# Substitutions in a minibinder against a HEPN domain protein

A tyrosine stands out on one helix of the target, a HEPN domain-containing protein from Planctomycetota, offering both a ring to pack against and a hydroxyl for hydrogen bonding. A 69-residue minibinder lays two helices across the surrounding site.

Target sequence: MSLSDVQRRHIVEVRLANAEQMLVDASNMLDGGSLRSAANRCYYAVFYAASALAMRDNRTFHKHSGVISYFDAAYVKTGRLSKELGGIIRRAFDQRCETDYDDLVELRRDEVSETLQQARRFVAEVKSLLQTT

Starting binder: MSSSSASSSERKKFRKALKQLIDMLKMELEINRELQKDPSDTSPEDLRETINVIKYLIELIIALIKEFQ

Folding the sequences together gives this model.
């Protein structure tokens, strides 16, 4: 037996909804001054959106890097999505890896605000692609 | 003619679907752990949503196993 089209579409919808919720959370955390938590939510928003595309294509991975590499190869390098989105997800992943290992990393509010703006763009462009294809 | 039976193809599809669900469950559990590291920053809605996704994935795994037997 395999996943049905209905089940697959539902998982895609859930992942996109999670991405949108993470953006709401990031915005609230930024307003409250929780900069590290806000940046963390921006990463998961971008990651969930990329994961939704992978699931639509019937692909899953057991590592975050697998999702990111697939997104680049299938969507960025093919021109289906802009190169700027490739930069957004790569920078977000690299920053997550750095903050996981270095508690001394300090974030500025204006940097996290820019990160949130880029995450919103990423999620919006992925959502638009999912709705038109 | 020595070809795979229909049950061989069904086993392959089952294993692929199960692997997909397990991969997703592992990632959801990892994200849930990361979200709980800062409980002062975790909203009740975030925690409930991630737990609901985990429950749904477990339900899908159980349904998949029942359909395959």
């Amino acid at each position: 037996m395999s996943l049905s089209d209905v089940q697959r579409r539902h998982i895609v919808e859930v992942r996109l909804a999670n991405a949108e919720q993470m953006l709401v959370d990031a915005s609230n955390m930024l307003d409250g001054g929780s900069l590290r938590s806000a940046a963390n939510r921006c990463y998961y928003a971008v990651f969930y959106a990329a994961s939704a595309l992978a699931m639509r294509d019937n692909r899953t991975f057991h590592k975050h890097s697998g999702v990111i590499s697939y997104f680049d190869a299938a969507y960025v390098k093919t021109g289906r999505l802009s190169k700027e989105l490739g930069g957004i997800i790569r920078r977000a992943f690299d920053q997550r890896c750095e903050t996981d290992y270095d508690d001394l990393v300090e974030l500025r509010r204006d940097e996290v605000s820019e990160t949130l703006q880029q995450a919103r763009r990423f999620v919006a462009e992925v959502k638009s692609l999912l709705q038109t294809t | 003619m020595s070809s795979s039976s229909a049950s061989s193809s069904e086993r392959k599809k089952f294993r692929k679907a199960l692997k997909q669900l397990i991969d997703m469950l592992k990632m959801e559990l990892e994200i849930n752990r990361e979200l709980q590291k800062d409980p002062s920053d975790t909203s009740p809605e975030d925690l409930r949503e991630t737990i609901n996704v985990i429950k749904y994935l477990i339900e899908l795994i159980i349904a998949l196993i029942k359909e395959f037997q």

That tyrosine, target Tyr48, meets binder Glu28 and Ile31. All structures and binding outcomes here come from computation, and none has been measured. Each step makes substitutions in the current lead, the best binder so far.

## Step 1: Lys13Gln

What does Lys13Gln do in the first helix? It scores about level with the starting design, which remains the current lead. Lysine only grazes target Met1 and Ser2, and glutamine grazes Met1, so little contact is at stake.

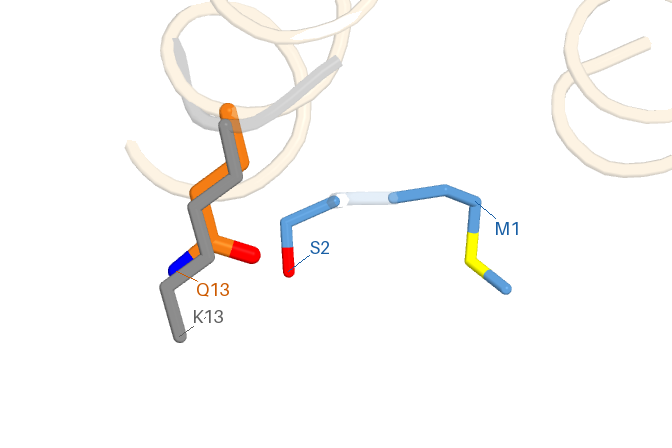
Lys13Gln, with the old side chain gray, the new one orange, and target Met1 and Ser2 blue. Dashes in these pictures mark polar contacts in a single prediction; the text counts only contacts that most of the models share.

## Step 2: Asp23Glu and Glu49Gln

How do Asp23Glu and Glu49Gln, one on each helix, fare together? The modelled interface improves, and both are carried forward. Glu23 keeps the hydrogen bond to target Thr60 and contact with Phe61, but leaves His62. Gln49 rests against target Asn18, whereas glutamate had no steady partner. Elsewhere, binder Lys13, Leu35 and Asp46 gain packing. Neither substitution can be credited alone.

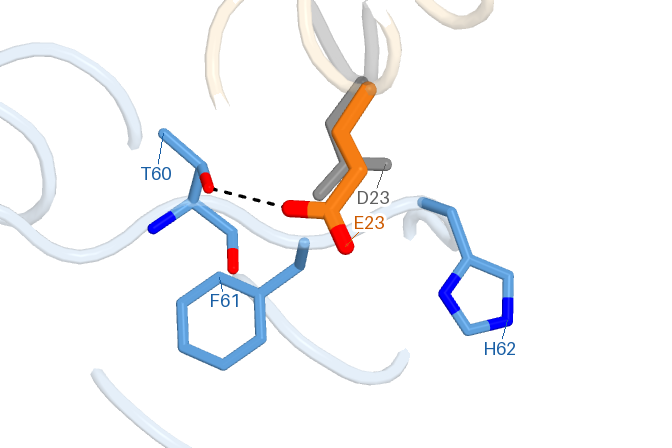
Asp23Glu beside target Thr60, Phe61 and His62.

## Step 3: Lys13Leu and Met24Leu

What follows from two first-helix leucines, Lys13Leu and Met24Leu? The pair scores below the current lead and is dropped. Binder Met24 reaches target Ile11, Arg15, Met55 and Thr60, while the shorter, branched leucine retains only Met55 and Thr60. That lost reach is a plausible cause, although Leu13 also loosens contact with target Met1.

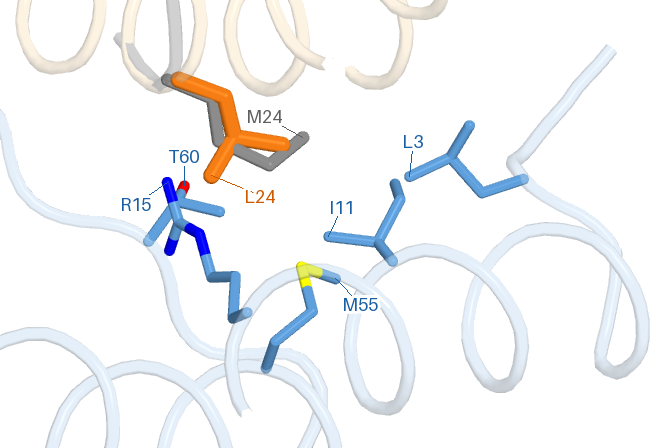
Met24Leu among target Leu3, Ile11, Arg15, Met55 and Thr60.

## Step 4: Leu21Phe and Tyr56Lys

What happens when Leu21Phe accompanies Tyr56Lys? The combination is predicted to be severely damaging and is discarded. Binder Leu21 lies against target Leu3, and binder Tyr56 against target His10, but the variant cannot be placed reliably. Crowding at 21 or the loss of a ring at 56 could be responsible.

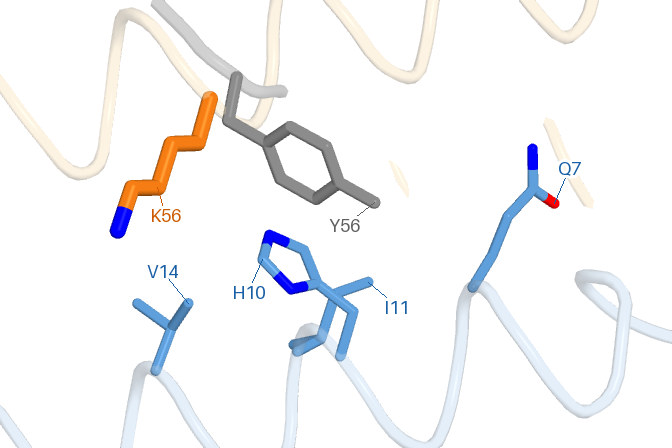
Tyr56Lys with target Gln7, His10, Ile11 and Val14.

## Step 5: Ala17Thr

Does Ala17Thr, in the first helix, make a difference? It is predicted to be tolerated, without gain, so alanine stays. Threonine keeps the contact with target Ser2, adds Leu3 and hydrogen-bonds to the Met1 backbone. Extra contacts with a possibly mobile chain end may be worth little.

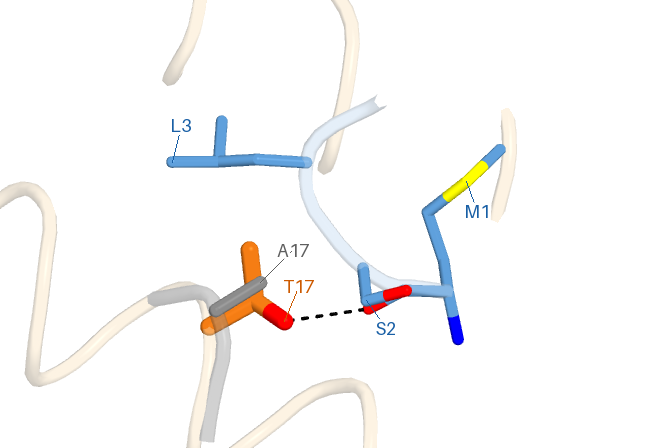
Ala17Thr next to target Met1, Ser2 and Leu3.

## Step 6: Met27Phe and Asp46Trp

How does an aromatic pair, Met27Phe and Asp46Trp, compare? It scores on a par with the current lead and is not kept. Phe27 holds on to target Phe47 but trades His62, Lys63, His64 and Val67 for Arg15 and Ser51. Trp46 gives up a salt bridge to target Arg41, touches Asn18 and Met22, and hydrogen-bonds to Tyr48. Binder Glu28 switches from target Tyr48 to Arg15. Gains and losses may cancel.

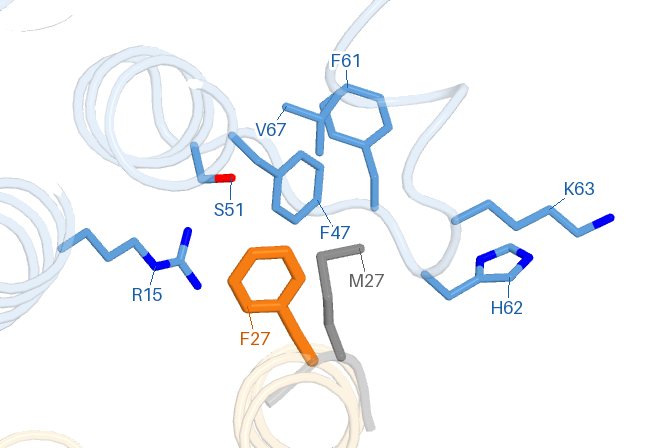
Met27Phe amid target Arg15, Phe47, Ser51, His62, Lys63 and Val67.

## Step 7: Glu23Asp and Met24Gln

Where do the neighbouring substitutions Glu23Asp and Met24Gln leave the design? It is inferior by the score, and both are set aside. Asp23 touches target His62 but lacks the Thr60 hydrogen bond. Gln24 bonds to target Arg15 yet loses Ile11. An amide may suit this partly hydrophobic patch poorly, though the two effects cannot be separated.

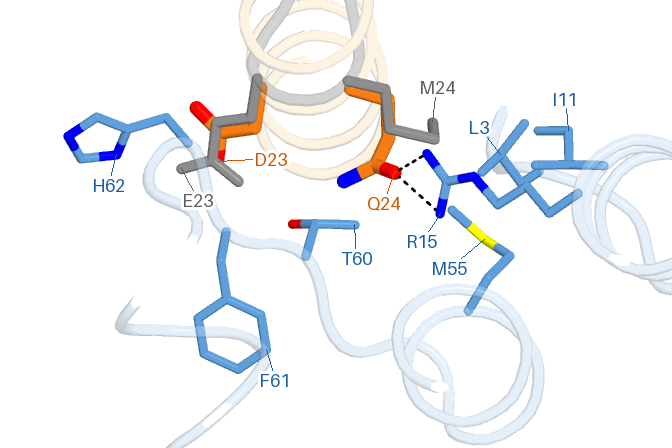
Met24Gln and Glu23Asp facing target Ile11, Arg15, Met55, Thr60, Phe61 and His62.

## Step 8: Leu21Met

What comes of Leu21Met, an exchange of hydrophobic side chains? The modelled interface deteriorates, so leucine stays. Both residues contact target Leu3, and binder Lys13 slips off target Met1, as it also does in neutral variants. The contacts leave this result unexplained.

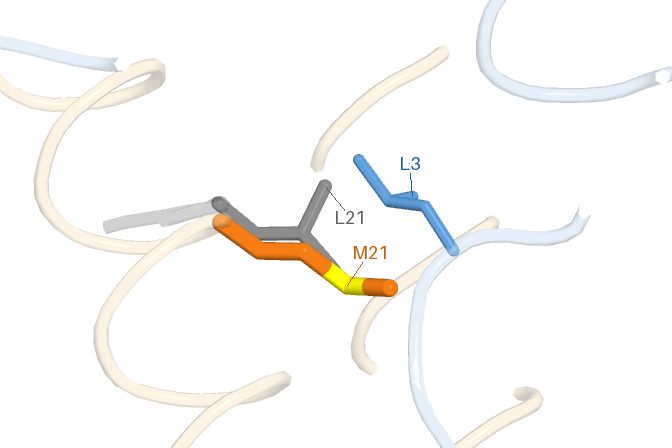
Leu21Met opposite target Leu3.

## Step 9: Phe14Tyr

Does the hydroxyl added by Phe14Tyr matter? The score hardly moves, and the current lead stands. Either ring merely brushes target Met1, suggesting that this first-helix position is peripheral.

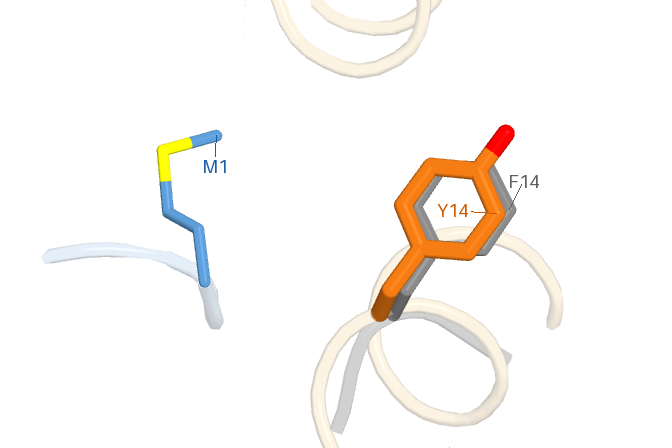
Phe14Tyr near target Met1.

## Step 10: Ala17Met

How does the first helix take Ala17Met? The variant scores far below the current lead and is dropped. Alanine sits against target Ser2, whereas methionine yields no trustworthy model of the complex. Since threonine is tolerated, there may be room here for a small side chain but not a long one.

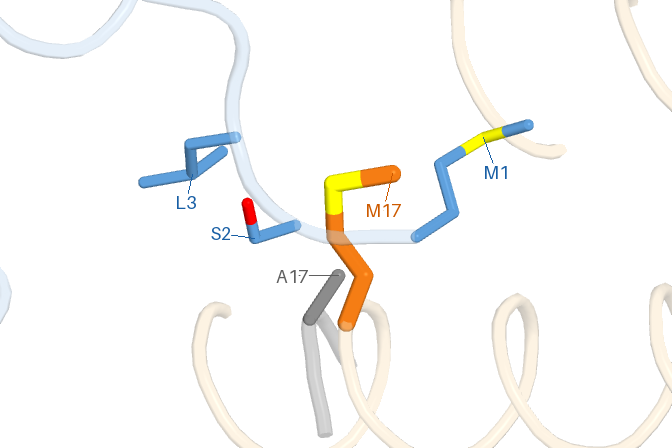
Ala17Met with target Met1, Ser2 and Leu3.

## Step 11: Thr50Tyr

What does Thr50Tyr bring to the second helix? It is predicted to be neutral and is not adopted. Threonine skims target Tyr48, while tyrosine reaches Asn18, Gln21 and Met22 and hydrogen-bonds to Asp25. Among other shifts, binder Asp46 loses target Met22 and its salt bridge to Arg41, which may offset the gains.

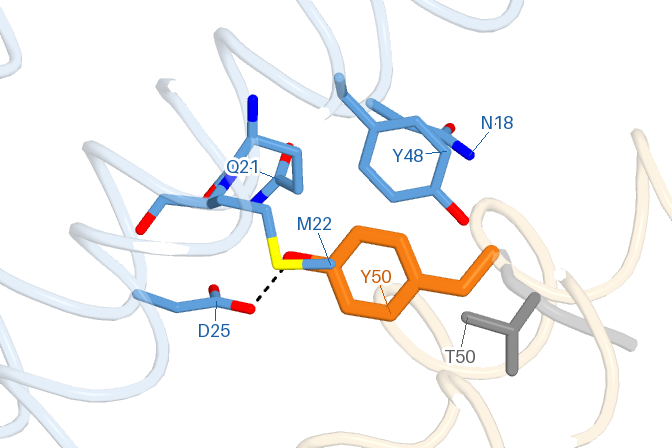
Thr50Tyr among target Asn18, Gln21, Met22, Asp25 and Tyr48.

## Step 12: Met27Tyr

What is the effect of Met27Tyr in the first helix? It is predicted to be damaging, and methionine remains. Tyrosine hydrogen-bonds to the backbone of target Phe61 and Lys63 but loses His62 and Val67. Binder Ile31 also parts from target Phe47, and binder Glu34 from target Arg96. Accommodating the hydroxyl-bearing ring may cost more than its new bonds return.

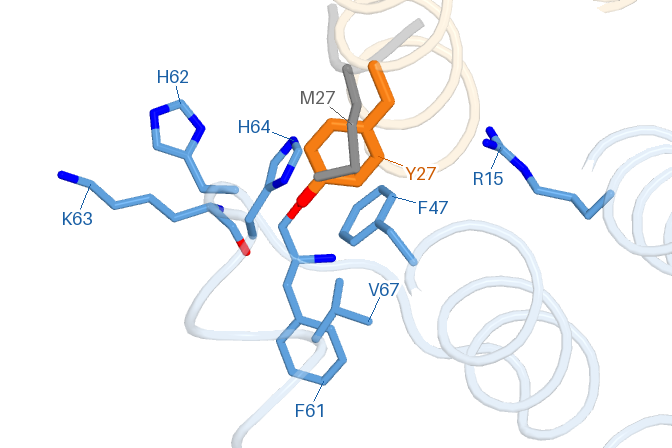
Met27Tyr beside target Phe47, Phe61, His62, Lys63, His64 and Val67.

## Step 13: Val53Phe

How does Val53Phe fare in the second helix? It scores far above the current lead and takes its place. Valine scarcely reaches target Val14 and Asn18, whereas phenylalanine settles against Ile11, Val14 and Arg15. The ring probably fills underused space, covering hydrophobic side chains and the nonpolar stem of the arginine. Binder Glu23 also picks up target His62.

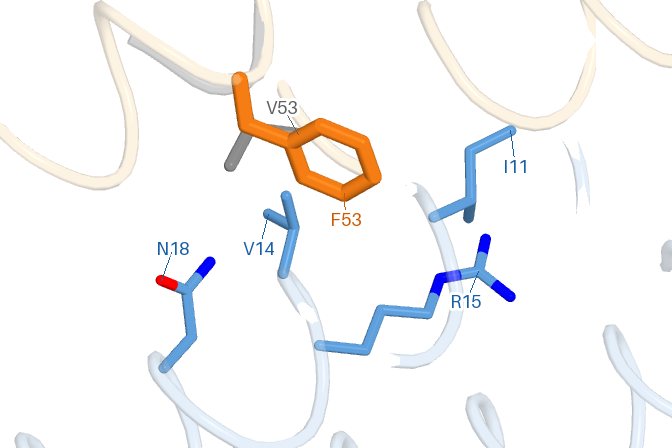
Val53Phe facing target Ile11, Val14, Arg15 and Asn18.

## Step 14: Asp46Glu

What does one extra methylene do in Asp46Glu? The variant is superior by the score and becomes the current lead. Glutamate keeps the salt bridge to target Arg41, stays near the like-charged Asp25 and leaves Met22. Binder Glu30 gains a hydrogen bond to target His64. The longer side chain may let the binder sit more comfortably, but the local contacts offer no clear explanation.

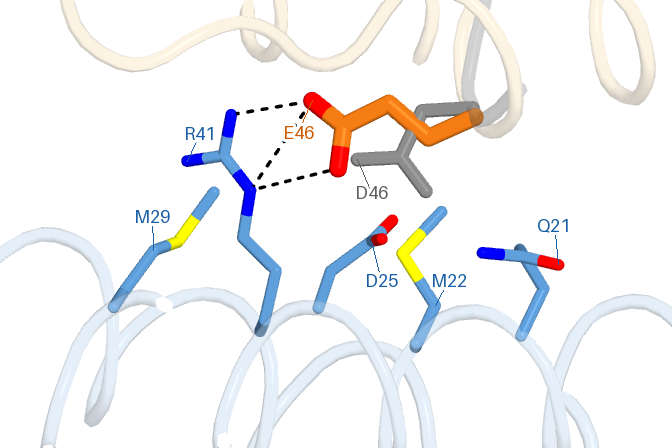
Asp46Glu with target Gln21, Met22, Asp25, Met29 and Arg41.

## Step 15: Glu46Thr

What if Glu46Thr removes that charge? The two designs score about the same, so glutamate stays. Threonine exchanges the salt bridge to target Arg41 for hydrogen bonds to Gln21 and Asp25. Binder Thr42 and Ser43 gain hydrogen bonds, while binder Glu34 and Leu35 lose polar contacts. The two networks appear comparable.

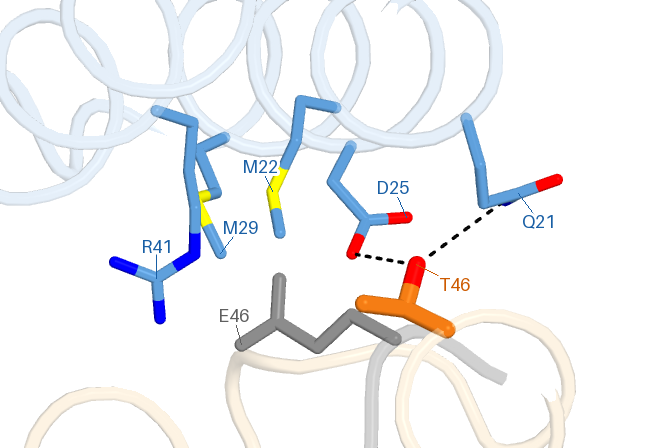
Glu46Thr amid target Gln21, Met22, Asp25, Met29 and Arg41.

## Step 16: Gln20Met

How does Gln20Met affect the design? It is predicted to be tolerated but is not carried forward. In the first helix, glutamine hydrogen-bonds to target Asn58 and touches Thr60, while methionine simply lies against both. Those hydrogen bonds seem replaceable, perhaps because water competes for them.

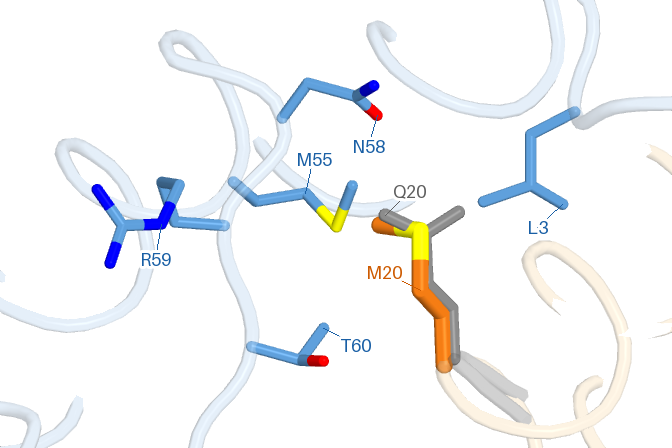
Gln20Met near target Leu3, Met55, Asn58, Arg59 and Thr60.

## Step 17: Lys13Gln

Does Lys13Gln behave differently in the current lead? Again the score is essentially unchanged, and lysine stays. Glutamine now contacts target Met1 and bonds to its backbone, where lysine only grazes Met1 and Ser2. As with Ala17Thr, a bond to this chain end appears to add little.

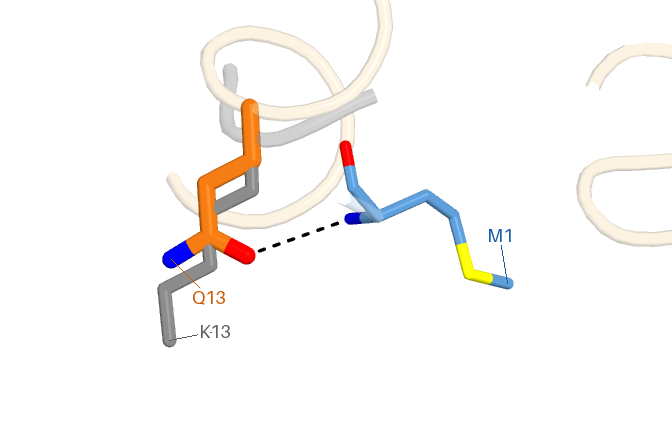
Lys13Gln beside target Met1.

## Step 18: Leu60Ala

What happens when Leu60Ala shortens a second-helix side chain? The variant scores level with the current lead, which is retained. Contact with target Gln7 nearly vanishes, while shifts elsewhere include a salt bridge from binder Glu28 to target Arg15. Either leucine contributes little or those shifts compensate.

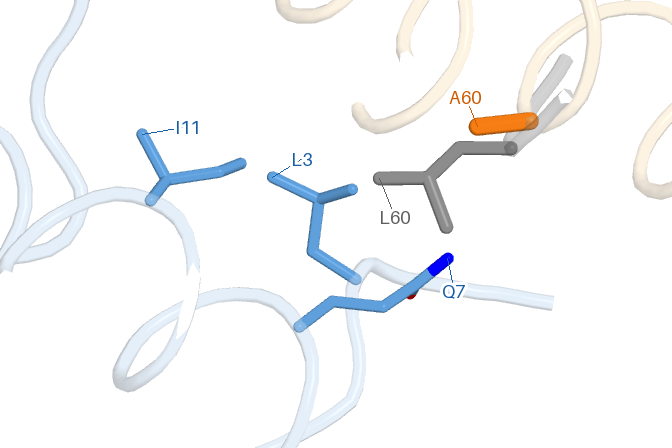
Leu60Ala with target Leu3, Gln7 and Ile11.

## The resulting design

The best design carries Asp23Glu, Asp46Glu, Glu49Gln and Val53Phe. It scores far above the start, and its interface is predicted with confidence.

Final binder: MSSSSASSSERKKFRKALKQLIEMLKMELEINRELQKDPSDTSPEELRQTINFIKYLIELIIALIKEFQ

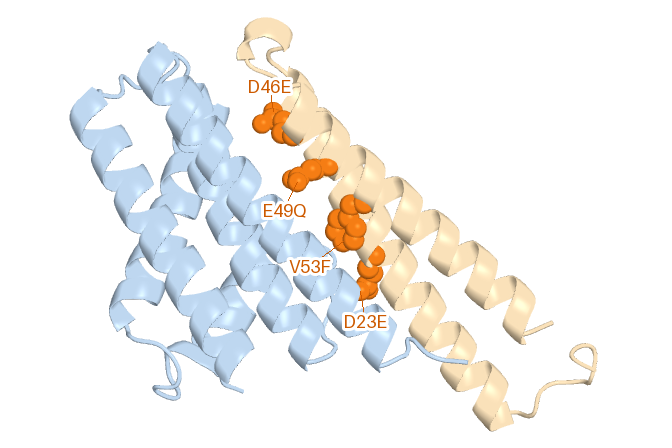
The final complex, with the target pale blue, the binder pale orange and the side chains that differ from the start as orange spheres.

## What this target wants

The predictions favor hydrophobic side chains of suitable shape on both binder helices. The clearest case is phenylalanine at 53, against target Ile11, Val14 and Arg15. Leucine is preferred to methionine at 21, facing target Leu3. Methionine appears to suit 24, although its replacements come only in pairs, and is preferred to tyrosine at 27, beside target Phe47. Binder Glu28, Ile31 and Glu34 cover the aromatic patch of target Tyr44, Phe47 and Tyr48, but their importance is untested.

Among polar positions, the predictions favor glutamate over aspartate at 46, near target Arg41 and Asp25, with threonine about as good. Binder Glu23 and Gln49 are favored as a pair, while positions 13, 14, 20, 50 and 60 tolerate the single substitutions tried.

The models argue against a long side chain at 17, against combining Leu21Phe with Tyr56Lys, and against adding hydrogen bonds at the expense of existing packing, as Met27Tyr does.